User: The target is an anti-sigma regulatory factor (Ser/Thr protein kinase) from Hyphomicrobium: MKFAGQISLQPTPSDVTRLNAWLDRTFVESRIEKSLAADLKLCLNEIVANLISYGLKDRAGPFISIDINLQPGCAKATVRDNGAYFDIREWPLPKDRDLMSGEPGGFGVALIRERASRIDYAREGEFNRLDIACEG

The starting antibody Fv, numbered sequentially along each chain, is: VH: EVQLVESGGGLVQPGGSLRLSCAASGFTISDYGIHWVRQAPGKGLEWVARILTYYGDTRYADSVKGRFTISADTSKNTAYLQMNSLRAEDTAVYYCSRPFLPPMPKTGVWGQGTLVTVSS VL: DIQMTQSPSSLSASVGDRVTITCRASQDIYDALAWYQQKPGKAPKLLIYSASTLHSGVPSRFSGSRSGTDFTLTISSLQPEDFATYYCQQDYSQPFTFGQGTKVEIK

Predicted structure:
Amino acid sequence: MKFAGQISLQPTPSDVTRLNAWLDRTFVESRIEKSLAADLKLCLNEIVANLISYGLKDRAGPFISIDINLQPGCAKATVRDNGAYFDIREWPLPKDRDLMSGEPGGFGVALIRERASRIDYAREGEFNRLDIACEG
Amino acid sequence: EVQLVESGGGLVQPGGSLRLSCAASGFTISDYGIHWVRQAPGKGLEWVARILTYYGDTRYADSVKGRFTISADTSKNTAYLQMNSLRAEDTAVYYCSRPFLPPMPKTGVWGQGTLVTVSS
Amino acid sequence: DIQMTQSPSSLSASVGDRVTITCRASQDIYDALAWYQQKPGKAPKLLIYSASTLHSGVPSRFSGSRSGTDFTLTISSLQPEDFATYYCQQDYSQPFTFGQGTKVEIK
């Protein structure tokens, strides 16, 4: 059983809330395995949080587009944004937090490395494309 | 102390090969991207290649694609640039770098460079 | 590829002068621009990132600004240690291209 869905977001806290409500509804409707749903939701929240805090910070006309493809044993997402080059795979693990200009926290890289089976990045014209898969 | 040290530069004939090494200390190279940037004598800087060892991902400038290969040995905490089919225009000082990442201003590290001369 | 056109190629100035170096991108790169200083025989040193943010430990006489696709590095009061070549680099999209450089010579 396959499911596909798309959502467009502004990089704002209110749209993060809207994203999470949409994800919860989508996962219920798709009947995807609960563990894969939880993993993908966590990864997407970390990705979007990084875009809000860093990748799209102060960007004029910012947007985020998320495409989801769900099937038994596999939950995939493609995140597109219109920011500058921003490949989360290049970011250090949270243990290097003192490399930040006094900002606490990490970029969720350890979480994404642990929960995702694949992460791919490409620059498509003026857009970042991040593909993420969680597999059973 | 975080350091990058290049080695392996020298004189080589056109069509020859050379392998550069970039030894890292003070951090684990698999946790970062390692880049090579070169500077021809009296010229500006040119990005050459990058490796993300953890993800198995490499990228190359068009000027070196098919001729250069970037790799890493995590047991030695060292990145490499294998340069094949060398041309006169490859003559440059080669720097390895852990590049600056905009929201993390303390990430940037450069080595001192190693000179590669491609000449008959 | 995004071309970065830097001007002037070189300039001569006296200690205490205000120095301005410009860089123009061939397309919109927003704030994705860094400025580097390179002294002879040394690796480049980051001065400014995100167009206008001063890197840690860089003297406040350095500043950066943006107007559209035009970027400016300003040294408000040139010091003897500022003799160097300056490069802009875009980090908007790979390949991360550099400007051709501006050599600043102290009279």

All structures and effects on binding here are computed, not measured.

With VL Q94R, does the binder become less sticky toward the target?

Reply: Yes, it is predicted to be much less sticky. VL R94 keeps the glutamine's packing against target Y85, adding a hydrogen bond to it and a salt bridge with target E90. Hydrogen bonds to target Y121 and R123 disappear elsewhere, perhaps outweighing those additions.

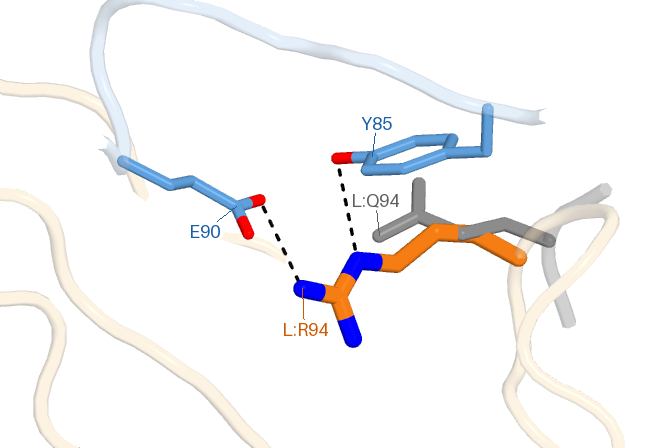
VL Q94R with target Y85 and E90, showing the old side chain gray, the new one orange and target residues blue. Each close-up shows one of several predicted models, with close polar atoms joined by dashes; the discussion ignores those that don't recur across predictions.

User: Would VH P105Y plus VL Q94R be a gain or a loss?

Reply: A large predicted loss, so the starting design remains the parent sequence. VH Y105 reaches target P92, whereas proline has no steady partner. VL R94 hydrogen-bonds to target Y85, without the salt bridge. These contacts don't explain the drop.

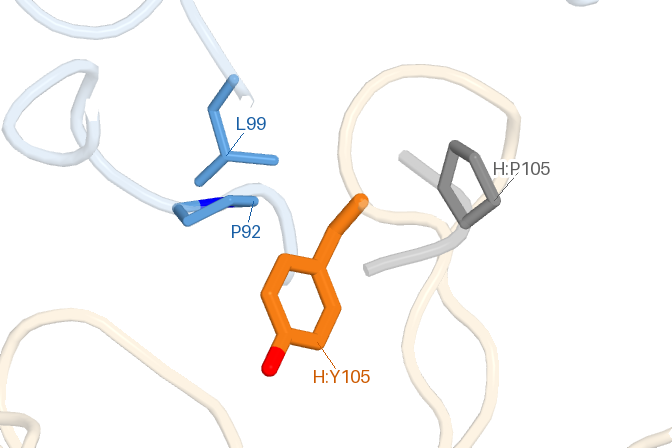
VH P105Y with target P92 and L99, the old binder overlaid on the new pose.

User: Which direction does affinity move with VH P105Y and VL S93N?

Reply: Upward, in the prediction, and both mutations join the parent sequence. VH Y105 lies against target Y85 and hydrogen-bonds to the backbone of target D87. Where serine only grazes the surface, the longer VL N93 hydrogen-bonds to the target's R123 and G125 backbone. Either mutation, or both, could be responsible.

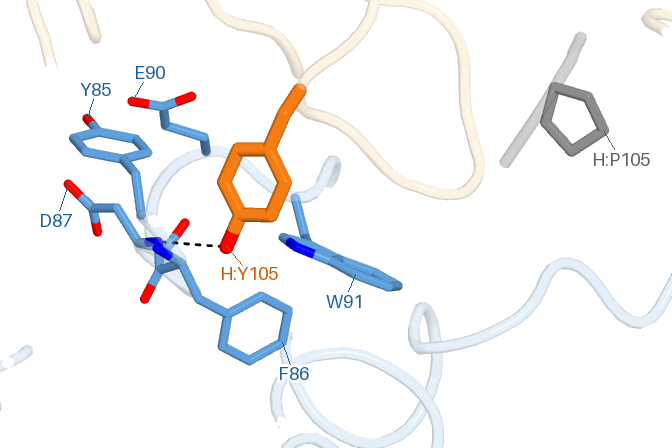
VH P105Y with target Y85, F86, D87, E90 and W91.

User: Would a VL A32Y variant lose grip?

Reply: No, its modelled grip tightens, and the mutation is kept. Alanine scarcely reaches target A84. Tyrosine packs against it and hydrogen-bonds to the backbone of target Y54 and G55, suggesting that the ring fills spare room while the hydroxyl anchors it. VL Y92 also gains a hydrogen bond to target R59.

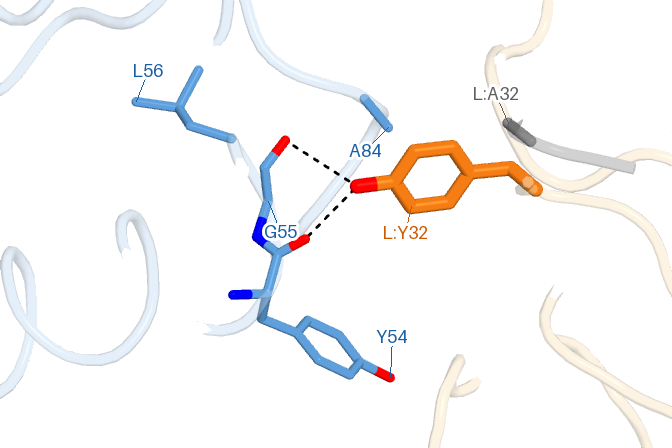
VL A32Y with target Y54, G55, L56 and A84.

User: Do VH G33A, F100T and M104V together disrupt association?

Reply: No, predicted association is about the same, and the parent sequence stands. VH A33 just brushes target E90, and VH position 100 has no steady partner either way. VH V104 trades methionine's packing on target W91 for a glancing contact with target Y54, so that packing seems dispensable here.

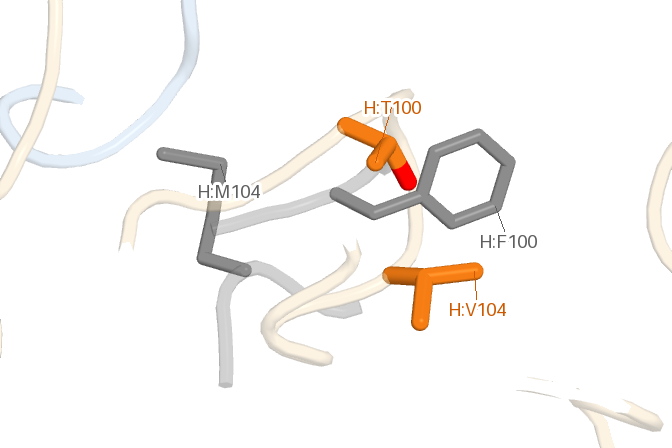
VH M104V and F100T, with no target residue near enough to draw.

User: Does VH L52Y make the binder less sticky?

Reply: Yes, far less, by prediction. Leucine rests against target R89 and E90. A larger, rigid ring may not fit there, but this design yields no reliable pose from which to tell.

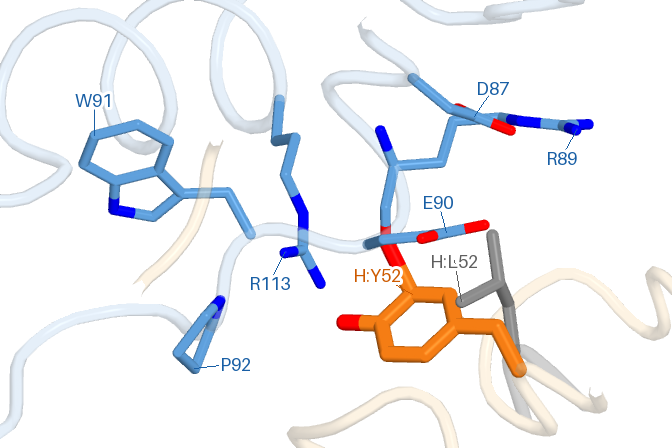
VH L52Y with target D87, R89, E90, W91, P92 and R113.

User: Is VH Y105I a gain or a loss?

Reply: A predicted loss, so tyrosine stays, although it has no steady contact in the current parent sequence's model. Isoleucine packs against target P92, while VH L101 moves from that proline to target E90 and VH Y32 loses target D96. The cost may lie in this rearrangement.

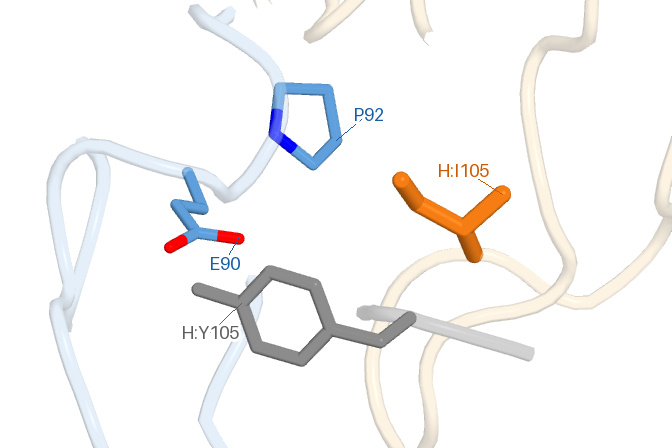
VH Y105I with target E90 and P92.

User: Where does affinity go with VH D31Y, VH R59Q and VL F96T?

Reply: Downward, as computed. VH Y31 still touches target L93 but cannot keep aspartate's salt bridge with target K95. VH Q59 loses arginine's hydrogen bond to the target's Y121 backbone, and the small VL T96 gives up aromatic packing on target Y85. Any of these could contribute, and none is kept.

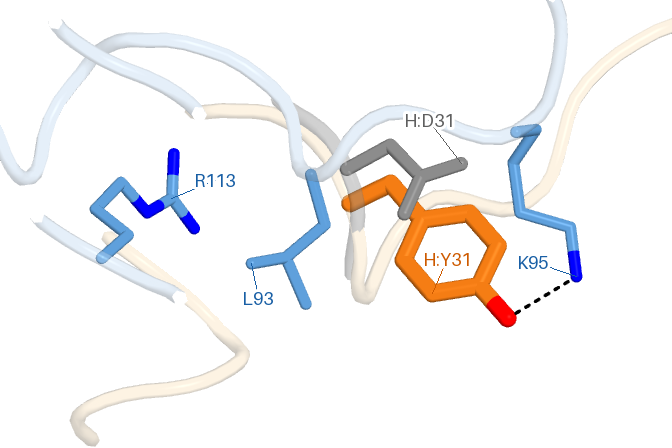
VH D31Y with target L93, K95 and R113.

User: Would a design with VH F100T, VL D91E and VL Q94R lose grip?

Reply: No, its grip is expected to tighten, and it becomes the parent sequence. VL R94 stays against target Y85, exchanging a hydrogen bond there for a salt bridge with target E90. VH T100 and VL E91 only skim the target, but VH D31 and VH Y54 gain hydrogen bonds to the backbone of target L93 and R113, respectively. The same salt bridge forms in the unfavorable VL Q94R single mutant, so the benefit probably depends on the surrounding mutations.

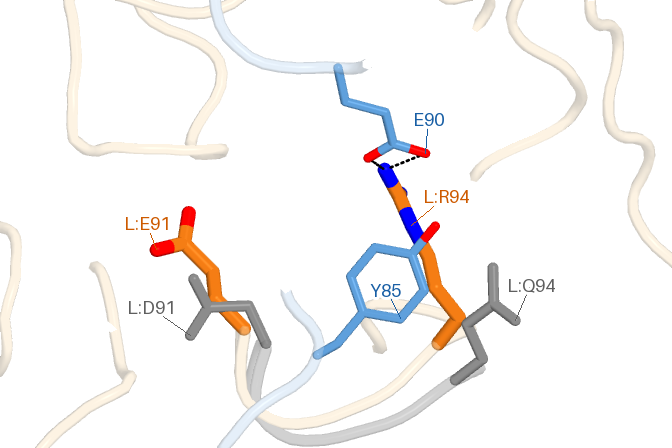
VL Q94R and D91E with target Y85 and E90.

User: Do VH D57N, VH T100L and VL R94H disrupt association?

Reply: Yes, predicted association is badly disrupted, with no dependable pose. The mutations remove charges that pair VH D57 with target R89 and VL R94 with target E90. That is a plausible cause, though VH T100L may contribute too.

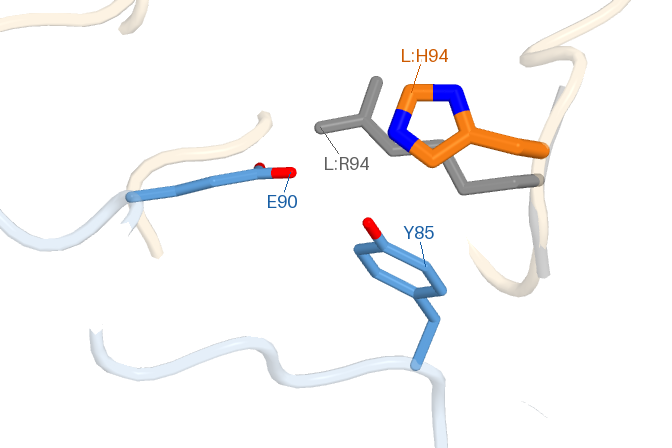
VL R94H with target Y85 and E90.

User: With VH T100V and P103F, is the binder less sticky?

Reply: Yes, much less in the model. VH F103 extends proline's packing on target Y54 to target F86 and W91, while VH V100 makes no lasting contact. However, VH S30 and VH Y54 lose their hydrogen bonds to target R113, so the extra hydrophobic contact may come at the expense of polar anchoring.

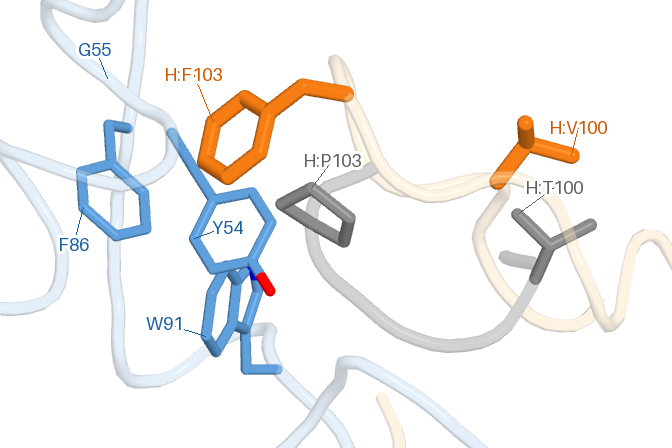
VH P103F and T100V with target Y54, G55, F86 and W91.

User: Would VH D31N be a gain or a loss?

Reply: A computed loss. Asparagine preserves the backbone hydrogen bond and packing with target L93, but loses the salt bridge and packing with target K95. Since the two side chains are similar in size, the negative charge is probably what matters.

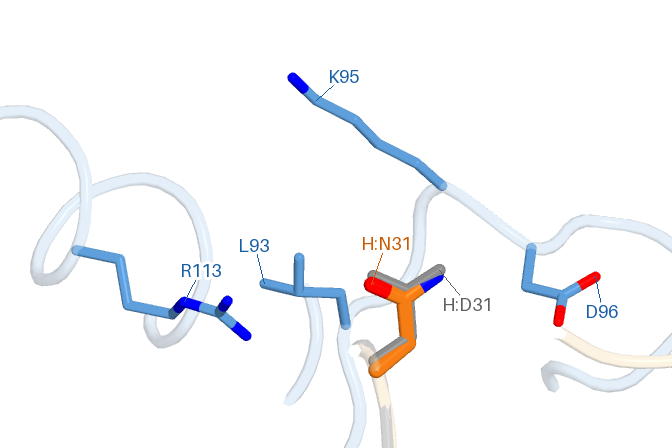
VH D31N with target L93, K95, D96 and R113.

User: Which way does affinity move with VH P103W, VH Y105V and VL Y92H?

Reply: Steeply downward, by prediction, and the pose shifts. VH W103 adds packing on target F86 and W91. VH V105 retains only target Y85, losing tyrosine's contacts with target F86, D87 and E90. VL H92 leaves target R59, A84 and Y85 for target R123 and G125, and VH R50 loses its salt bridge with target D87. No single mutation can be blamed.

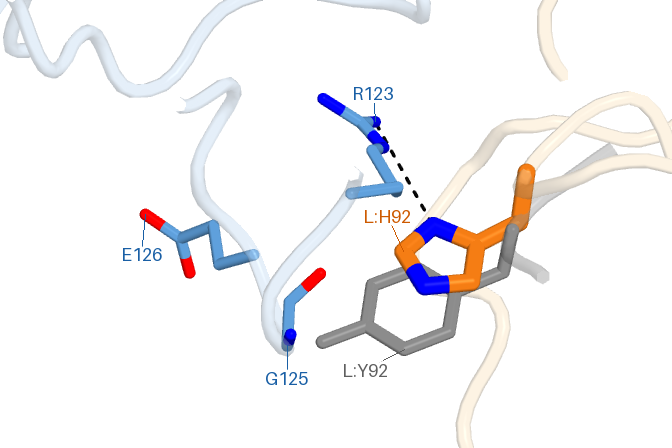
VL Y92H with target R123, G125 and E126.

User: Would VH D57Y loosen the binder's grip?

Reply: Yes, its predicted grip loosens greatly. Aspartate forms a salt bridge with target R89, which the bulky, neutral tyrosine hardly touches. The binder shifts, and VH D31 loses target L93 while pairing with target R97. The original charge pair likely helps hold the binder in position.

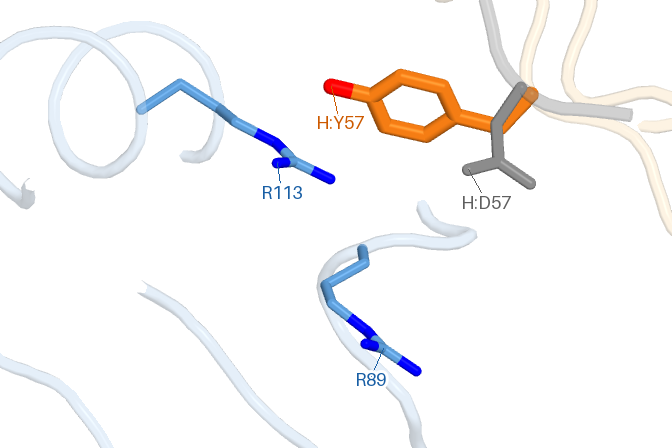
VH D57Y with target R89 and R113.

User: Which design is best overall, and what does this target want?

Reply: The design carrying VH F100T and P105Y with VL A32Y, D91E, S93N and Q94R is predicted to bind far better than the start, with a confidently modelled interface: VH: EVQLVESGGGLVQPGGSLRLSCAASGFTISDYGIHWVRQAPGKGLEWVARILTYYGDTRYADSVKGRFTISADTSKNTAYLQMNSLRAEDTAVYYCSRPTLPPMYKTGVWGQGTLVTVSS VL: DIQMTQSPSSLSASVGDRVTITCRASQDIYDYLAWYQQKPGKAPKLLIYSASTLHSGVPSRFSGSRSGTDFTLTISSLQPEDFATYYCQQEYNRPFTFGQGTKVEIK

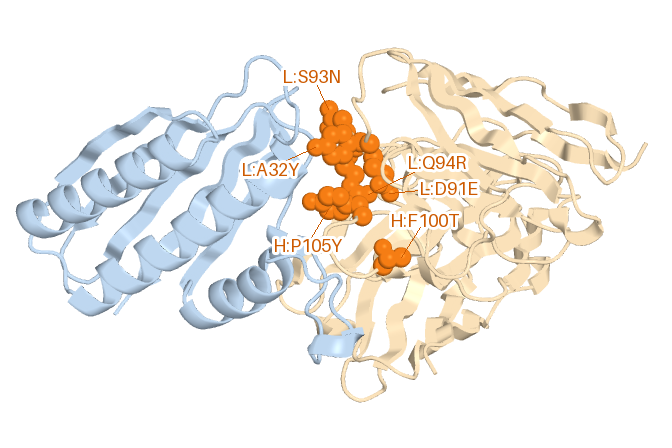
The final complex, with the target pale blue, the binder pale orange and side chains changed from the start as orange spheres.

The predictions favor complementary charges: aspartates at VH 31 and 57 facing target K95 and R89, with VH R50 meeting target D87 and E90. They favor leucine at VH 52, and tyrosines that both pack and hydrogen-bond to the target backbone at VL 32 and VH 105. VL Y92 and VL F96 cover the target's A84–Y85 patch, while VL N93 offers an amide to target R123. Arginine at VL 94 is favored only in the final combination.

They disfavor neutralizing either aspartate, tyrosine at VH 52 and isoleucine at VH 105. Large aromatics at VH 103 also look risky despite their added packing, though they appear only alongside other mutations.